User: Which surface of the target does this antibody Fv cover? The target is a mobile element protein from Nonomuraea, possibly a single domain of it.

Target: MGINVELLRHEPPARPLAKGKRQERPVFTVLEQVIDWDGLLPQLLGRVYNSGRTPTIDRIDPHGYVIFDEAQVRSLLVELPQLAKVAHEESEQQMVRELQRLSTACLATPGLQLCFNGD

Starting Fv: VH: EVQLVESGGGLVKPGGSLRLSCAASGFTISTSVMHWVRQTPEKRLEWVATISSARGKTYFPDSVKGRFTISRDNAKNSLYLQMNSLRAEDTAVYYCARQNSGSTPLNRPDIFVWGQGTTVTVSS VL: DIVMTQTPLSLSVTPGQPASISCKSSQRVNRYTGNSYLNWYLQKPGQSPQLLIYYASNRYSGVPDRFSGSGSGTDFTLKISRVEAEDVGVYYCMQDKKFPYTFGGGTKVEIK

Structure prediction before any mutation:
Amino acid sequence: MGINVELLRHEPPARPLAKGKRQERPVFTVLEQVIDWDGLLPQLLGRVYNSGRTPTIDRIDPHGYVIFDEAQVRSLLVELPQLAKVAHEESEQQMVRELQRLSTACLATPGLQLCFNGD
Amino acid sequence: EVQLVESGGGLVKPGGSLRLSCAASGFTISTSVMHWVRQTPEKRLEWVATISSARGKTYFPDSVKGRFTISRDNAKNSLYLQMNSLRAEDTAVYYCARQNSGSTPLNRPDIFVWGQGTTVTVSS
Amino acid sequence: DIVMTQTPLSLSVTPGQPASISCKSSQRVNRYTGNSYLNWYLQKPGQSPQLLIYYASNRYSGVPDRFSGSGSGTDFTLKISRVEAEDVGVYYCMQDKKFPYTFGGGTKVEIK
């Protein structure tokens, strides 16, 4: 599989943490997920990597994860047409349309984030 | 309504071959990720094959890799499992299963819609 | 491979009483940000498996609220608050975090 994409809502603790304690891991609710069954996203990313036109897209690591906040999702949405230009097959074009939809949904509600999960 | 109907099961000797079919209705098979899952006589469930929707990429566990092949015929809206070099441990009820490709809202996942199964018995 | 261990192997329950089934995975079945890729299925007598719970705690559409899932990481629980006759069958947990997808050995639930 390739890089899965998740629309996240950050969940604050239900109650304030005890004094001197902190939450070791952020708590998220996953609102939507796109599963990259065919491994299309790493191939698309490789076609624009280090082009000078996609600095936000270039941060996506096929072997790790990255979480984009609102400002970064705005930058991603601006860059997605560059990814669309290198999407040659219908399935690749559909992947780009899904990224556009998730990015738009992320920006439509304050406090949402977008996560790219590689292997 | 989505329906999956498996066929092609039967009795086969060790080392033999068998081809299972799964006829799909109510959806276009090329738009879904499709799986084969088997249930042994001991009622254990085992995943045995996956084919992706877009490029038809295939995945298998080590227990069947090299012996089983998964394919589909979009014109017939059908999924197939070719089983070669069959062993006694391949005796099971074989289910085909559908999973939607693309985005899946967490409140409505279509992770597996199962058929009714077809029985394969590998015995001397 | 991720090994899924279910306990108990069987339950005999008086109607209206609670039931609890444990599923433990040999590895974590969650990614960094997401819920656990842990599903629960029920196979009623003579039927194919049907989805009850996905992502450890979310009830599938049409599943009664007496079913609840909990847990994270490697330890998961399915609870039935009041067992009814229609709940008889074999319950399976399943992880779909990574291939090979693997199932627990099953828990048979019967009415006493």
């Amino acid at each position: 599989m390739g890089i899965n994409v998740e629309l996240l809502r950050h969940e604050p603790p239900a109650r304030p943490l005890a004094k001197g304690k902190r939450q070791e891991r952020p708590v998220f609710t996953v609102l939507e997920q796109v599963i990259d069954w065919d491994g299309l996203l790493p191939q698309l990313l490789g076609r624009v990597y280090n082009s000078g036109r996609t600095p936000t897209i270039d941060r996506i690591d096929p072997h790790g994860y990255v979480i984009f906040d609102e400002a970064q999702v705005r930058s991603l949405l601006v860059e997605l047409p560059q990814l669309a230009k290198v999407a040659h097959e219908e399935s690749e074009q559909q992947m780009v349309r899904e990224l556009q939809r998730l990015s738009t949904a992320c920006l439509a509600t304050p406090g949402l984030q977008l996560c790219f999960n590689g292997d | 309504e989505v329906q999956l109907v498996e066929s092609g099961g039967g009795l086969v000797k060790p080392g033999g071959s068998l081809r299972l079919s799964c006829a799909a209705s109510g959806f276009t098979i090329s738009t879904s990720v499709m799986h084969w899952v088997r249930q042994t006589p001991e009622k254990r469930l085992e995943w045995v094959a996956t084919i992706s929707s877009a490029r038809g990429k295939t995945y298998f566990p080590d227990s069947v890799k090299g012996r089983f092949t998964i394919s589909r015929d979009n014109a017939k809206n059908s999924l197939y499992l070719q089983m070669n070099s069959l062993r006694a441990e391949d005796t099971a009820v074989y289910y085909c299963a559908r999973q939607n490709s693309g985005s899946t809202p967490l409140n409505r996942p279509d992770i597996f819609v199962w058929g009714q199964g077809t029985t394969v018995t590998v015995s001397s | 491979d991720i090994v899924m261990t279910q306990t108990p192997l069987s339950l005999s329950v008086t109607p209206g009483q609670p039931a609890s089934i444990s599923c433990k995975s040999s590895q974590r079945v969650n990614r960094y940000t997401g819920n656990s890729y842990l599903n629960w299925y029920l196979q009623k007598p003579g039927q194919s498996p049907q989805l009850l719970i996905y992502y450890a705690s979310n009830r599938y559409s049409g599943v009664p609220d007496r079913f609840s899932g909990s847990g994270s990481g490697t330890d998961f629980t399915l609870k039935i608050s009041r067992v009814e006759a229609e709940d008889v069958g074999v319950y399976y947990c399943m992880q779909d975090k990574k291939f090979p997808y693997t199932f627990g050995g099953g828990t048979k639930v019967e009415i006493k």

Model: It covers a set of strands, a loop carrying Trp37 and Asp38, and neighboring helices. Target Trp37 rests against side chains from both antibody chains. CDR-H2 meets target Asp38 and reaches the helices, while CDR-H3 and CDR-L1 lie along the strands.

All structures and binding effects here are computed predictions, not measurements. Numbering is sequential along each chain. Binder residues are marked VH or VL, and unmarked residues are the target's.

User: What does VL Tyr32→Met do in CDR-L1?

Model: Computed binding stays about level, so the starting design remains the parent, meaning the best design so far. The tyrosine lies against target Tyr65 and Ile67, whereas methionine keeps only Tyr65. VL Arg31 loses a hydrogen bond to the Gly118 backbone, and VH Lys57 gains one to the Asp38 backbone. The aromatic ring appears dispensable.

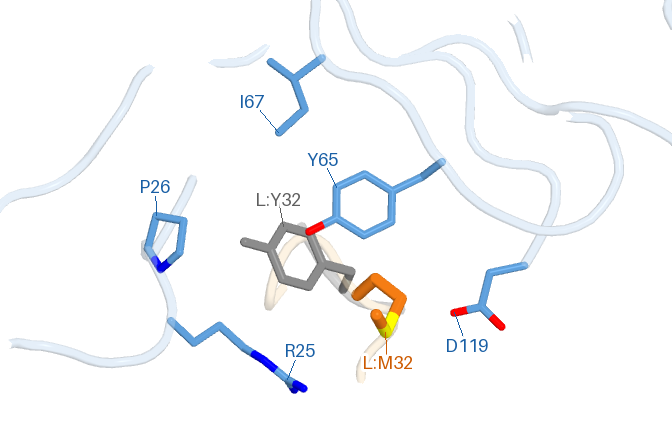
VL Tyr32→Met near target Tyr65 and Ile67, with the old side chain gray, the new one orange and target residues blue. Dashes in these pictures mark polar contacts in a single prediction; the discussion ignores those that don't recur across predictions.

User: And VL Asn35→Trp, in the same loop?

Model: The modelled interface deteriorates. The asparagine only grazes target Phe28 and Val30. Tryptophan may be too bulky there, but the mutant cannot be placed reliably on the target, so that is a guess.

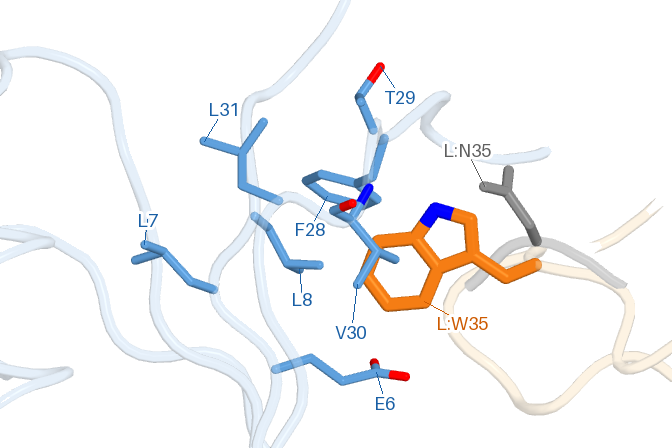
VL Asn35→Trp laid onto the parent's pose, near target Phe28 and Val30.

User: How about VH Arg55→Gly in CDR-H2?

Model: It is predicted to destabilize the complex. The arginine forms salt bridges with target Glu89 and Glu92, hydrogen-bonds to Gln43, and lies across Asp38 and Leu40. The mutant's pose is uncertain, but glycine has no side chain to supply any of this.

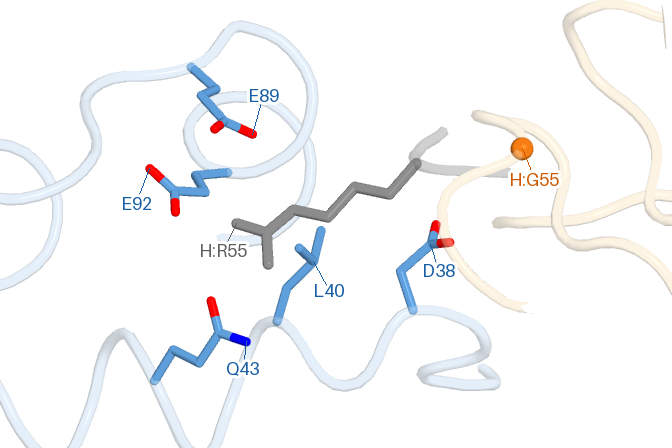
VH Arg55→Gly laid onto the parent's pose, with target Asp38, Leu40, Gln43, Glu89 and Glu92.

User: What happens with VH Val33→Ser + VL Phe99→Met?

Model: Computed binding goes down. Both original residues, in CDR-H1 and CDR-L3, press against target Trp37. Weaker hydrophobic cover for its indole ring is a plausible cause, though there is no dependable pose and neither substitution is isolated.

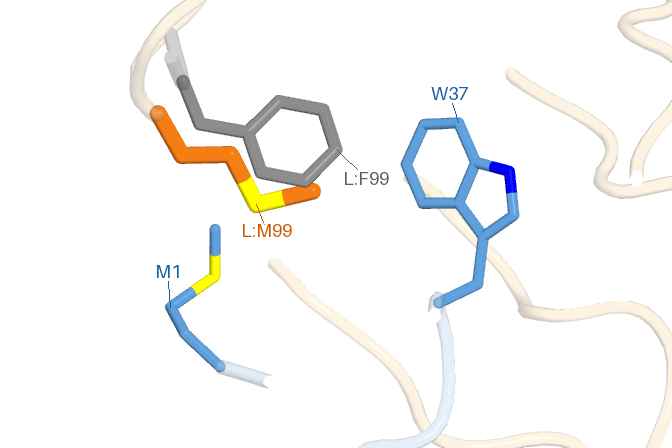
VL Phe99→Met with target Met1 and Trp37.

User: And VH Gln99→Arg + VL Tyr55→Asn?

Model: The pair is computed to be unfavorable. In the parent, the CDR-H3 glutamine touches target Trp37 and the CDR-L2 tyrosine hydrogen-bonds to Gln33. Arginine might crowd the indole, and asparagine might fall short of Gln33, but the mutant's geometry is unresolved.

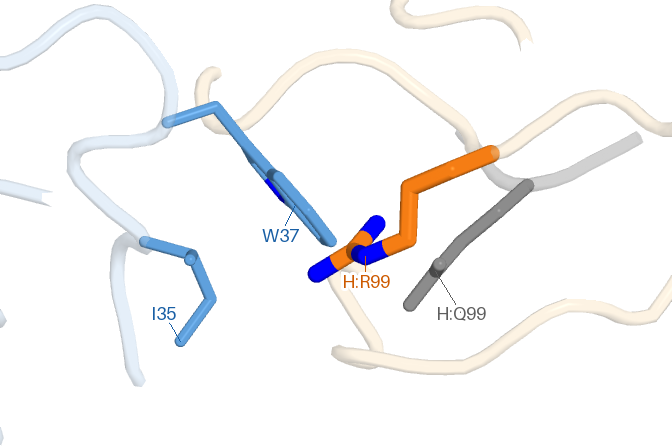
VH Gln99→Arg with target Ile35 and Trp37.

User: What about VL Arg28→Phe + VL Tyr55→Gly?

Model: The modelled interface deteriorates, and the parent is still the starting design. Replacing the CDR-L1 arginine removes a positive charge near target Arg25, while glycine cannot make the tyrosine's bond to Gln33. Both mutants lacking VL Tyr55 fare worse, which suggests it matters, although each carries another substitution and lacks a trustworthy pose.

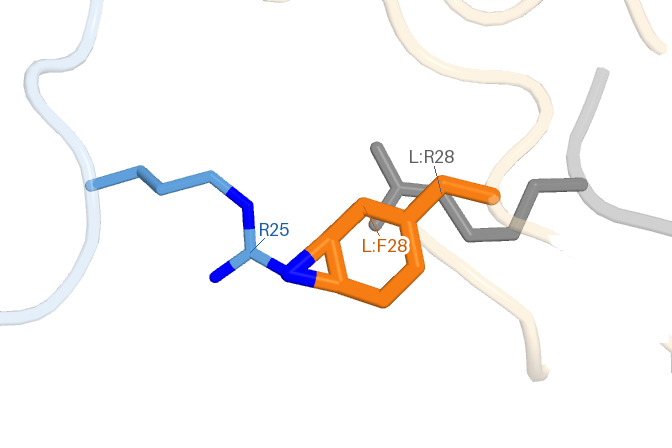
VL Arg28→Phe with target Arg25.

User: How does VH Ser53→Pro fare in CDR-H2?

Model: Computed binding goes up, and this mutant becomes the parent. Serine merely brushes target Asp38, whereas proline settles against Trp37. VH Lys57 gains a hydrogen bond to the Asp38 backbone and VL Tyr37 leans on Gln33, though VH Tyr59 loses its bond to the Trp37 backbone. Proline rings pack well against aromatic ones, which may explain the gain.

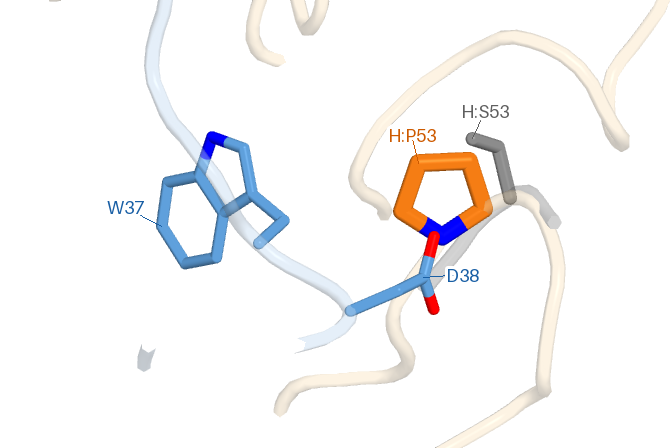
VH Ser53→Pro with target Trp37 and Asp38.

User: What does VL Tyr32→Pro + VL Asn35→Leu do to that parent?

Model: The modelled interface improves greatly, and both substitutions are carried forward. The partners stay the same, with proline against target Tyr65 and leucine against Val30. VH Leu106 gains contact with Val30 and VL Thr33 with Glu6, while VL Tyr37 stops leaning on Gln33. Leucine probably suits the nonpolar valine better than an amide does, and proline may stiffen CDR-L1, but their contributions cannot be separated.

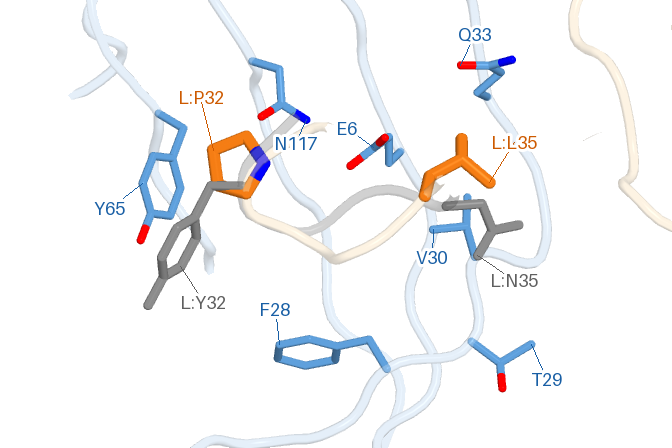
VL Tyr32→Pro + VL Asn35→Leu with target Glu6, Phe28, Val30 and Tyr65.

User: And VH Pro105→Leu + VL Thr33→Val?

Model: Together they are predicted to destabilize the complex. In CDR-H3, leucine rests on target Glu32, which proline hardly reaches. In CDR-L1, valine keeps Cys115 but exchanges Glu6 and Leu8 for Phe28, Tyr65 and Ile67. It lacks the hydroxyl that lets threonine hydrogen-bond to Glu6. That loss may outweigh the new packing, though the leucine could also be responsible.

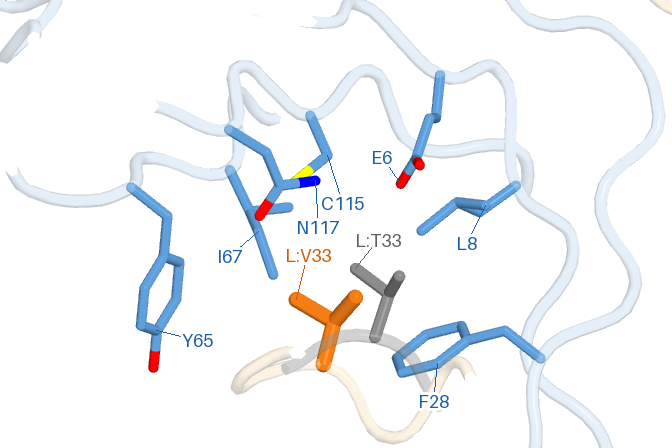
VL Thr33→Val with target Glu6, Leu8, Phe28, Tyr65, Ile67 and Cys115.

User: What about VH Ser52→Thr + VH Ile111→Lys?

Model: This pair is computed to be favorable and gives the new parent. Threonine preserves serine's contact with target Trp37 and its hydrogen bond to Asp38, and nearby VH Ala54 now sits against Asp38. VH position 111, in CDR-H3, has no lasting target contact before or after. The contacts do not reveal which substitution helps.

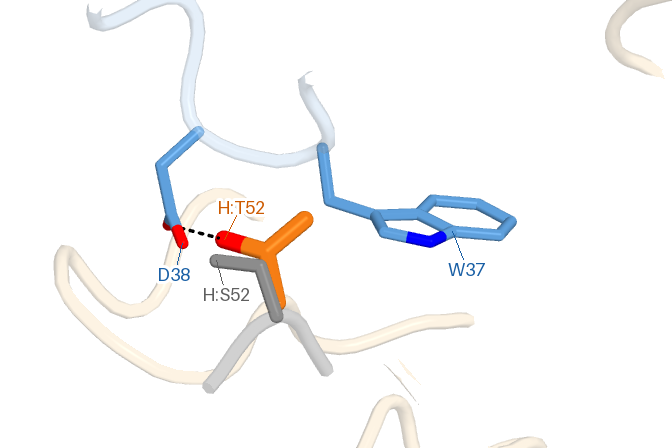
VH Ser52→Thr with target Trp37 and Asp38.

User: What does VH Gly102→Tyr do in CDR-H3?

Model: Computed binding is essentially unchanged, so the parent stays. Glycine has no steady partner, while tyrosine lies against target Glu32 and hydrogen-bonds to it. The loop also gains backbone bonds with Gln33 and Ile35. However, VH Ser103 loses its bonds to Glu32 and Arg101, and VH Leu106 leaves Val30, so the changes seem to cancel.

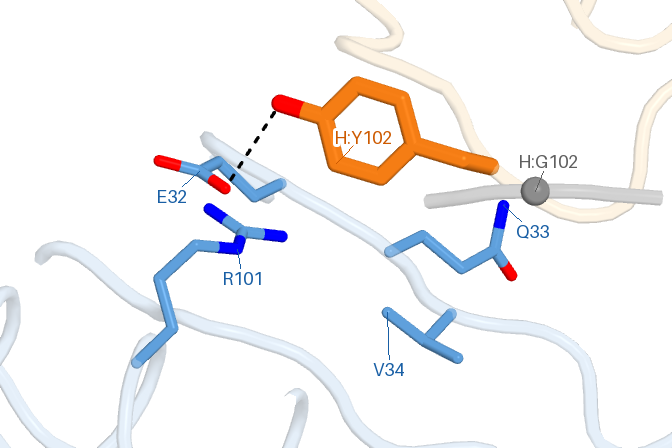
VH Gly102→Tyr with target Glu32, Gln33, Val34 and Arg101.

User: And VL Thr33→Glu?

Model: Computed binding goes down sharply. Threonine hydrogen-bonds to target Glu6 and nestles against Leu8, Phe28 and Cys115. Glutamate gives all that up and only skims Tyr65, and the binder shifts on the target. A longer, negatively charged side chain probably fits poorly in a largely nonpolar site beside another carboxylate.

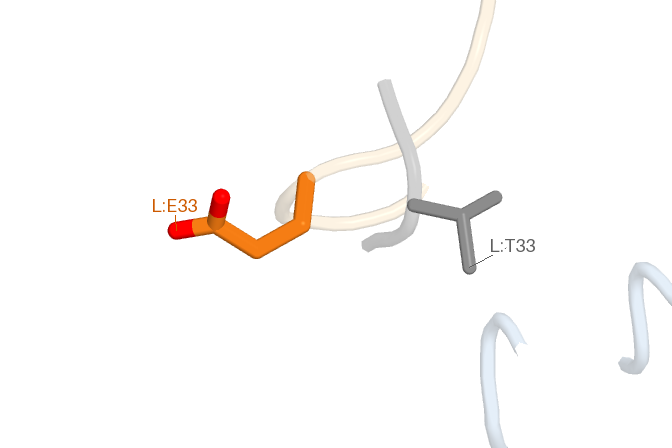
VL Thr33→Glu, with the parent laid onto the mutant's pose.

User: How about VH Gly56→Asp + VH Gly102→Tyr?

Model: The pair is computed to be roughly neutral and is not kept. Like the glycine it replaces in CDR-H2, aspartate scarcely meets target Asp38. Tyrosine again bonds to Glu32 while VH Ser103 lets go of it, apparently an even trade.

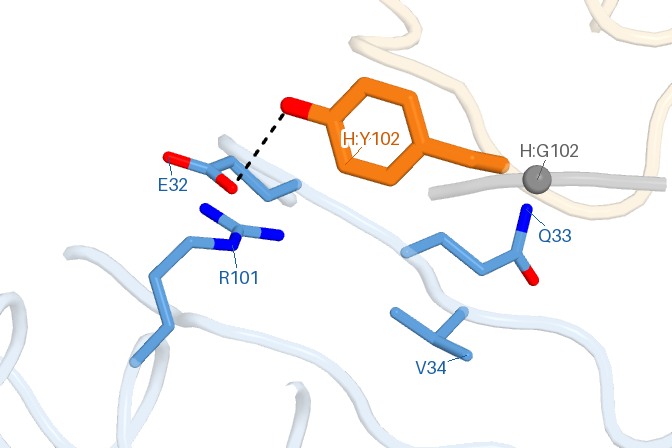
VH Gly102→Tyr near target Glu32 and Arg101.

User: What happens with VH Val33→Ile + VL Pro32→Ile?

Model: The modelled interface deteriorates severely. The new side chains retain their respective partners, target Trp37 and Tyr65, but VL Thr33 loses Phe28 and VL Phe99 loses Met1. These modest changes hardly explain so large a drop. Extra bulk beside Trp37 or a looser CDR-L1 could contribute.

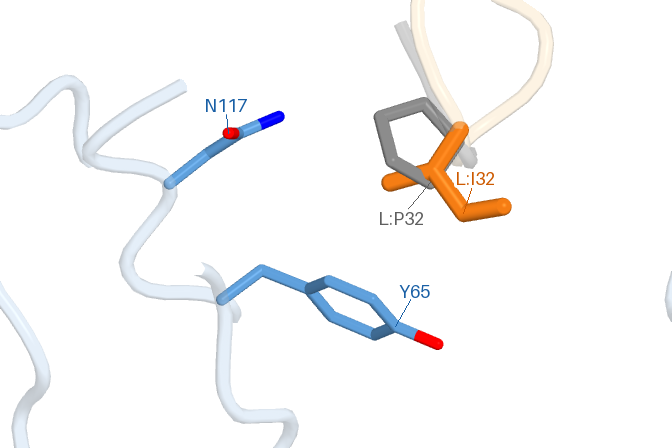
VL Pro32→Ile with target Tyr65 and Asn117.

User: And VH Gly56→Asp + VL Tyr101→Phe?

Model: The complex is predicted to be about as stable as before, and the parent is retained. Aspartate again stays at the fringe of target Asp38. In CDR-L3, phenylalanine makes fuller contact with Trp37 than the parent's tyrosine does, with no evident net benefit.

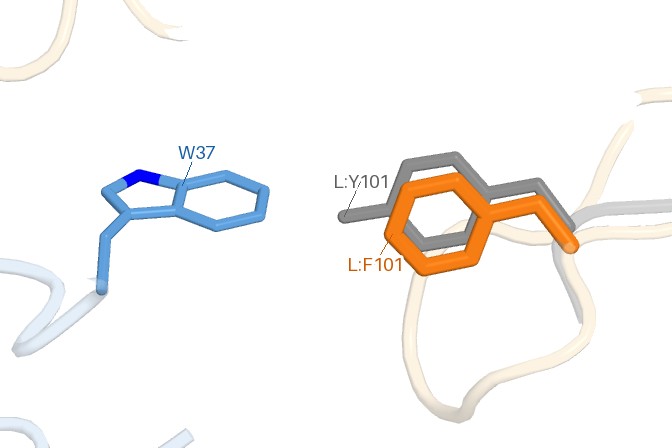
VL Tyr101→Phe with target Trp37.

User: What does VH Arg55→Asn do?

Model: It is predicted to destabilize the complex strongly. Asparagine still touches target Asp38 and hydrogen-bonds with it, but the contacts with Leu40 and Gln43 and the salt bridges to Glu89 and Glu92 disappear. VL Phe99 also loses Met1. Taken with the glycine mutant, this suggests that arginine's reach and charge outweigh any repulsion from nearby target Arg47.

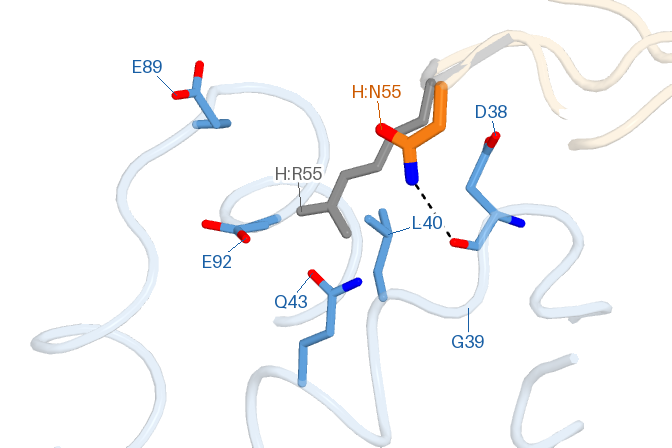
VH Arg55→Asn with target Asp38, Leu40, Gln43, Glu89 and Glu92.

User: Which design comes out best overall?

Model: The one carrying VH Ser52→Thr + VH Ser53→Pro + VH Ile111→Lys + VL Tyr32→Pro + VL Asn35→Leu. Its computed binding is far above that of the starting design, and its interface is predicted with confidence.

Final Fv: VH: EVQLVESGGGLVKPGGSLRLSCAASGFTISTSVMHWVRQTPEKRLEWVATITPARGKTYFPDSVKGRFTISRDNAKNSLYLQMNSLRAEDTAVYYCARQNSGSTPLNRPDKFVWGQGTTVTVSS VL: DIVMTQTPLSLSVTPGQPASISCKSSQRVNRPTGLSYLNWYLQKPGQSPQLLIYYASNRYSGVPDRFSGSGSGTDFTLKISRVEAEDVGVYYCMQDKKFPYTFGGGTKVEIK

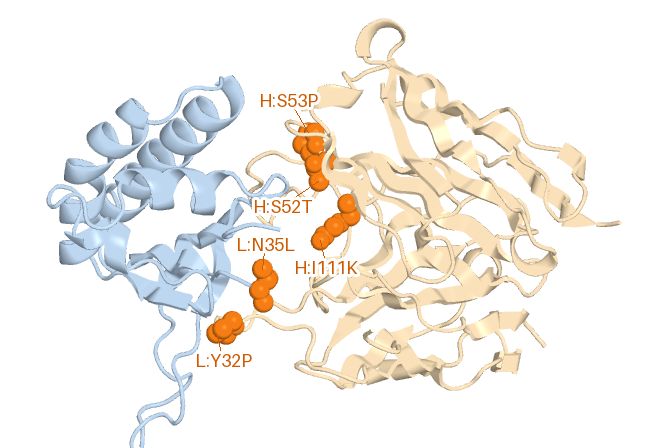
The final complex, with the target pale blue, the binder pale orange and side chains that differ from the start as orange spheres.

User: So what does this target want from a binder?

Model: The predictions favor compact side chains around target Trp37 and Asp38: valine at VH 33, proline at VH 53, and a small hydroxyl-bearing residue at VH 52. They also favor a long, positive arginine at VH 55 to reach Glu89 and Glu92.

On the strands, they favor threonine at VL 33, which can bond to Glu6 while fitting among nonpolar neighbors. Proline at VL 32 and leucine at VL 35 are favored as a pair, against Tyr65 and Val30. On weaker evidence, VL Tyr55 is worth keeping for its bond to Gln33.

They argue against shortening VH Arg55, placing an acid at VL 33 or putting tryptophan at VL 35. Tyrosine at VH 102 brings no predicted gain, apparently because its new contacts displace existing ones.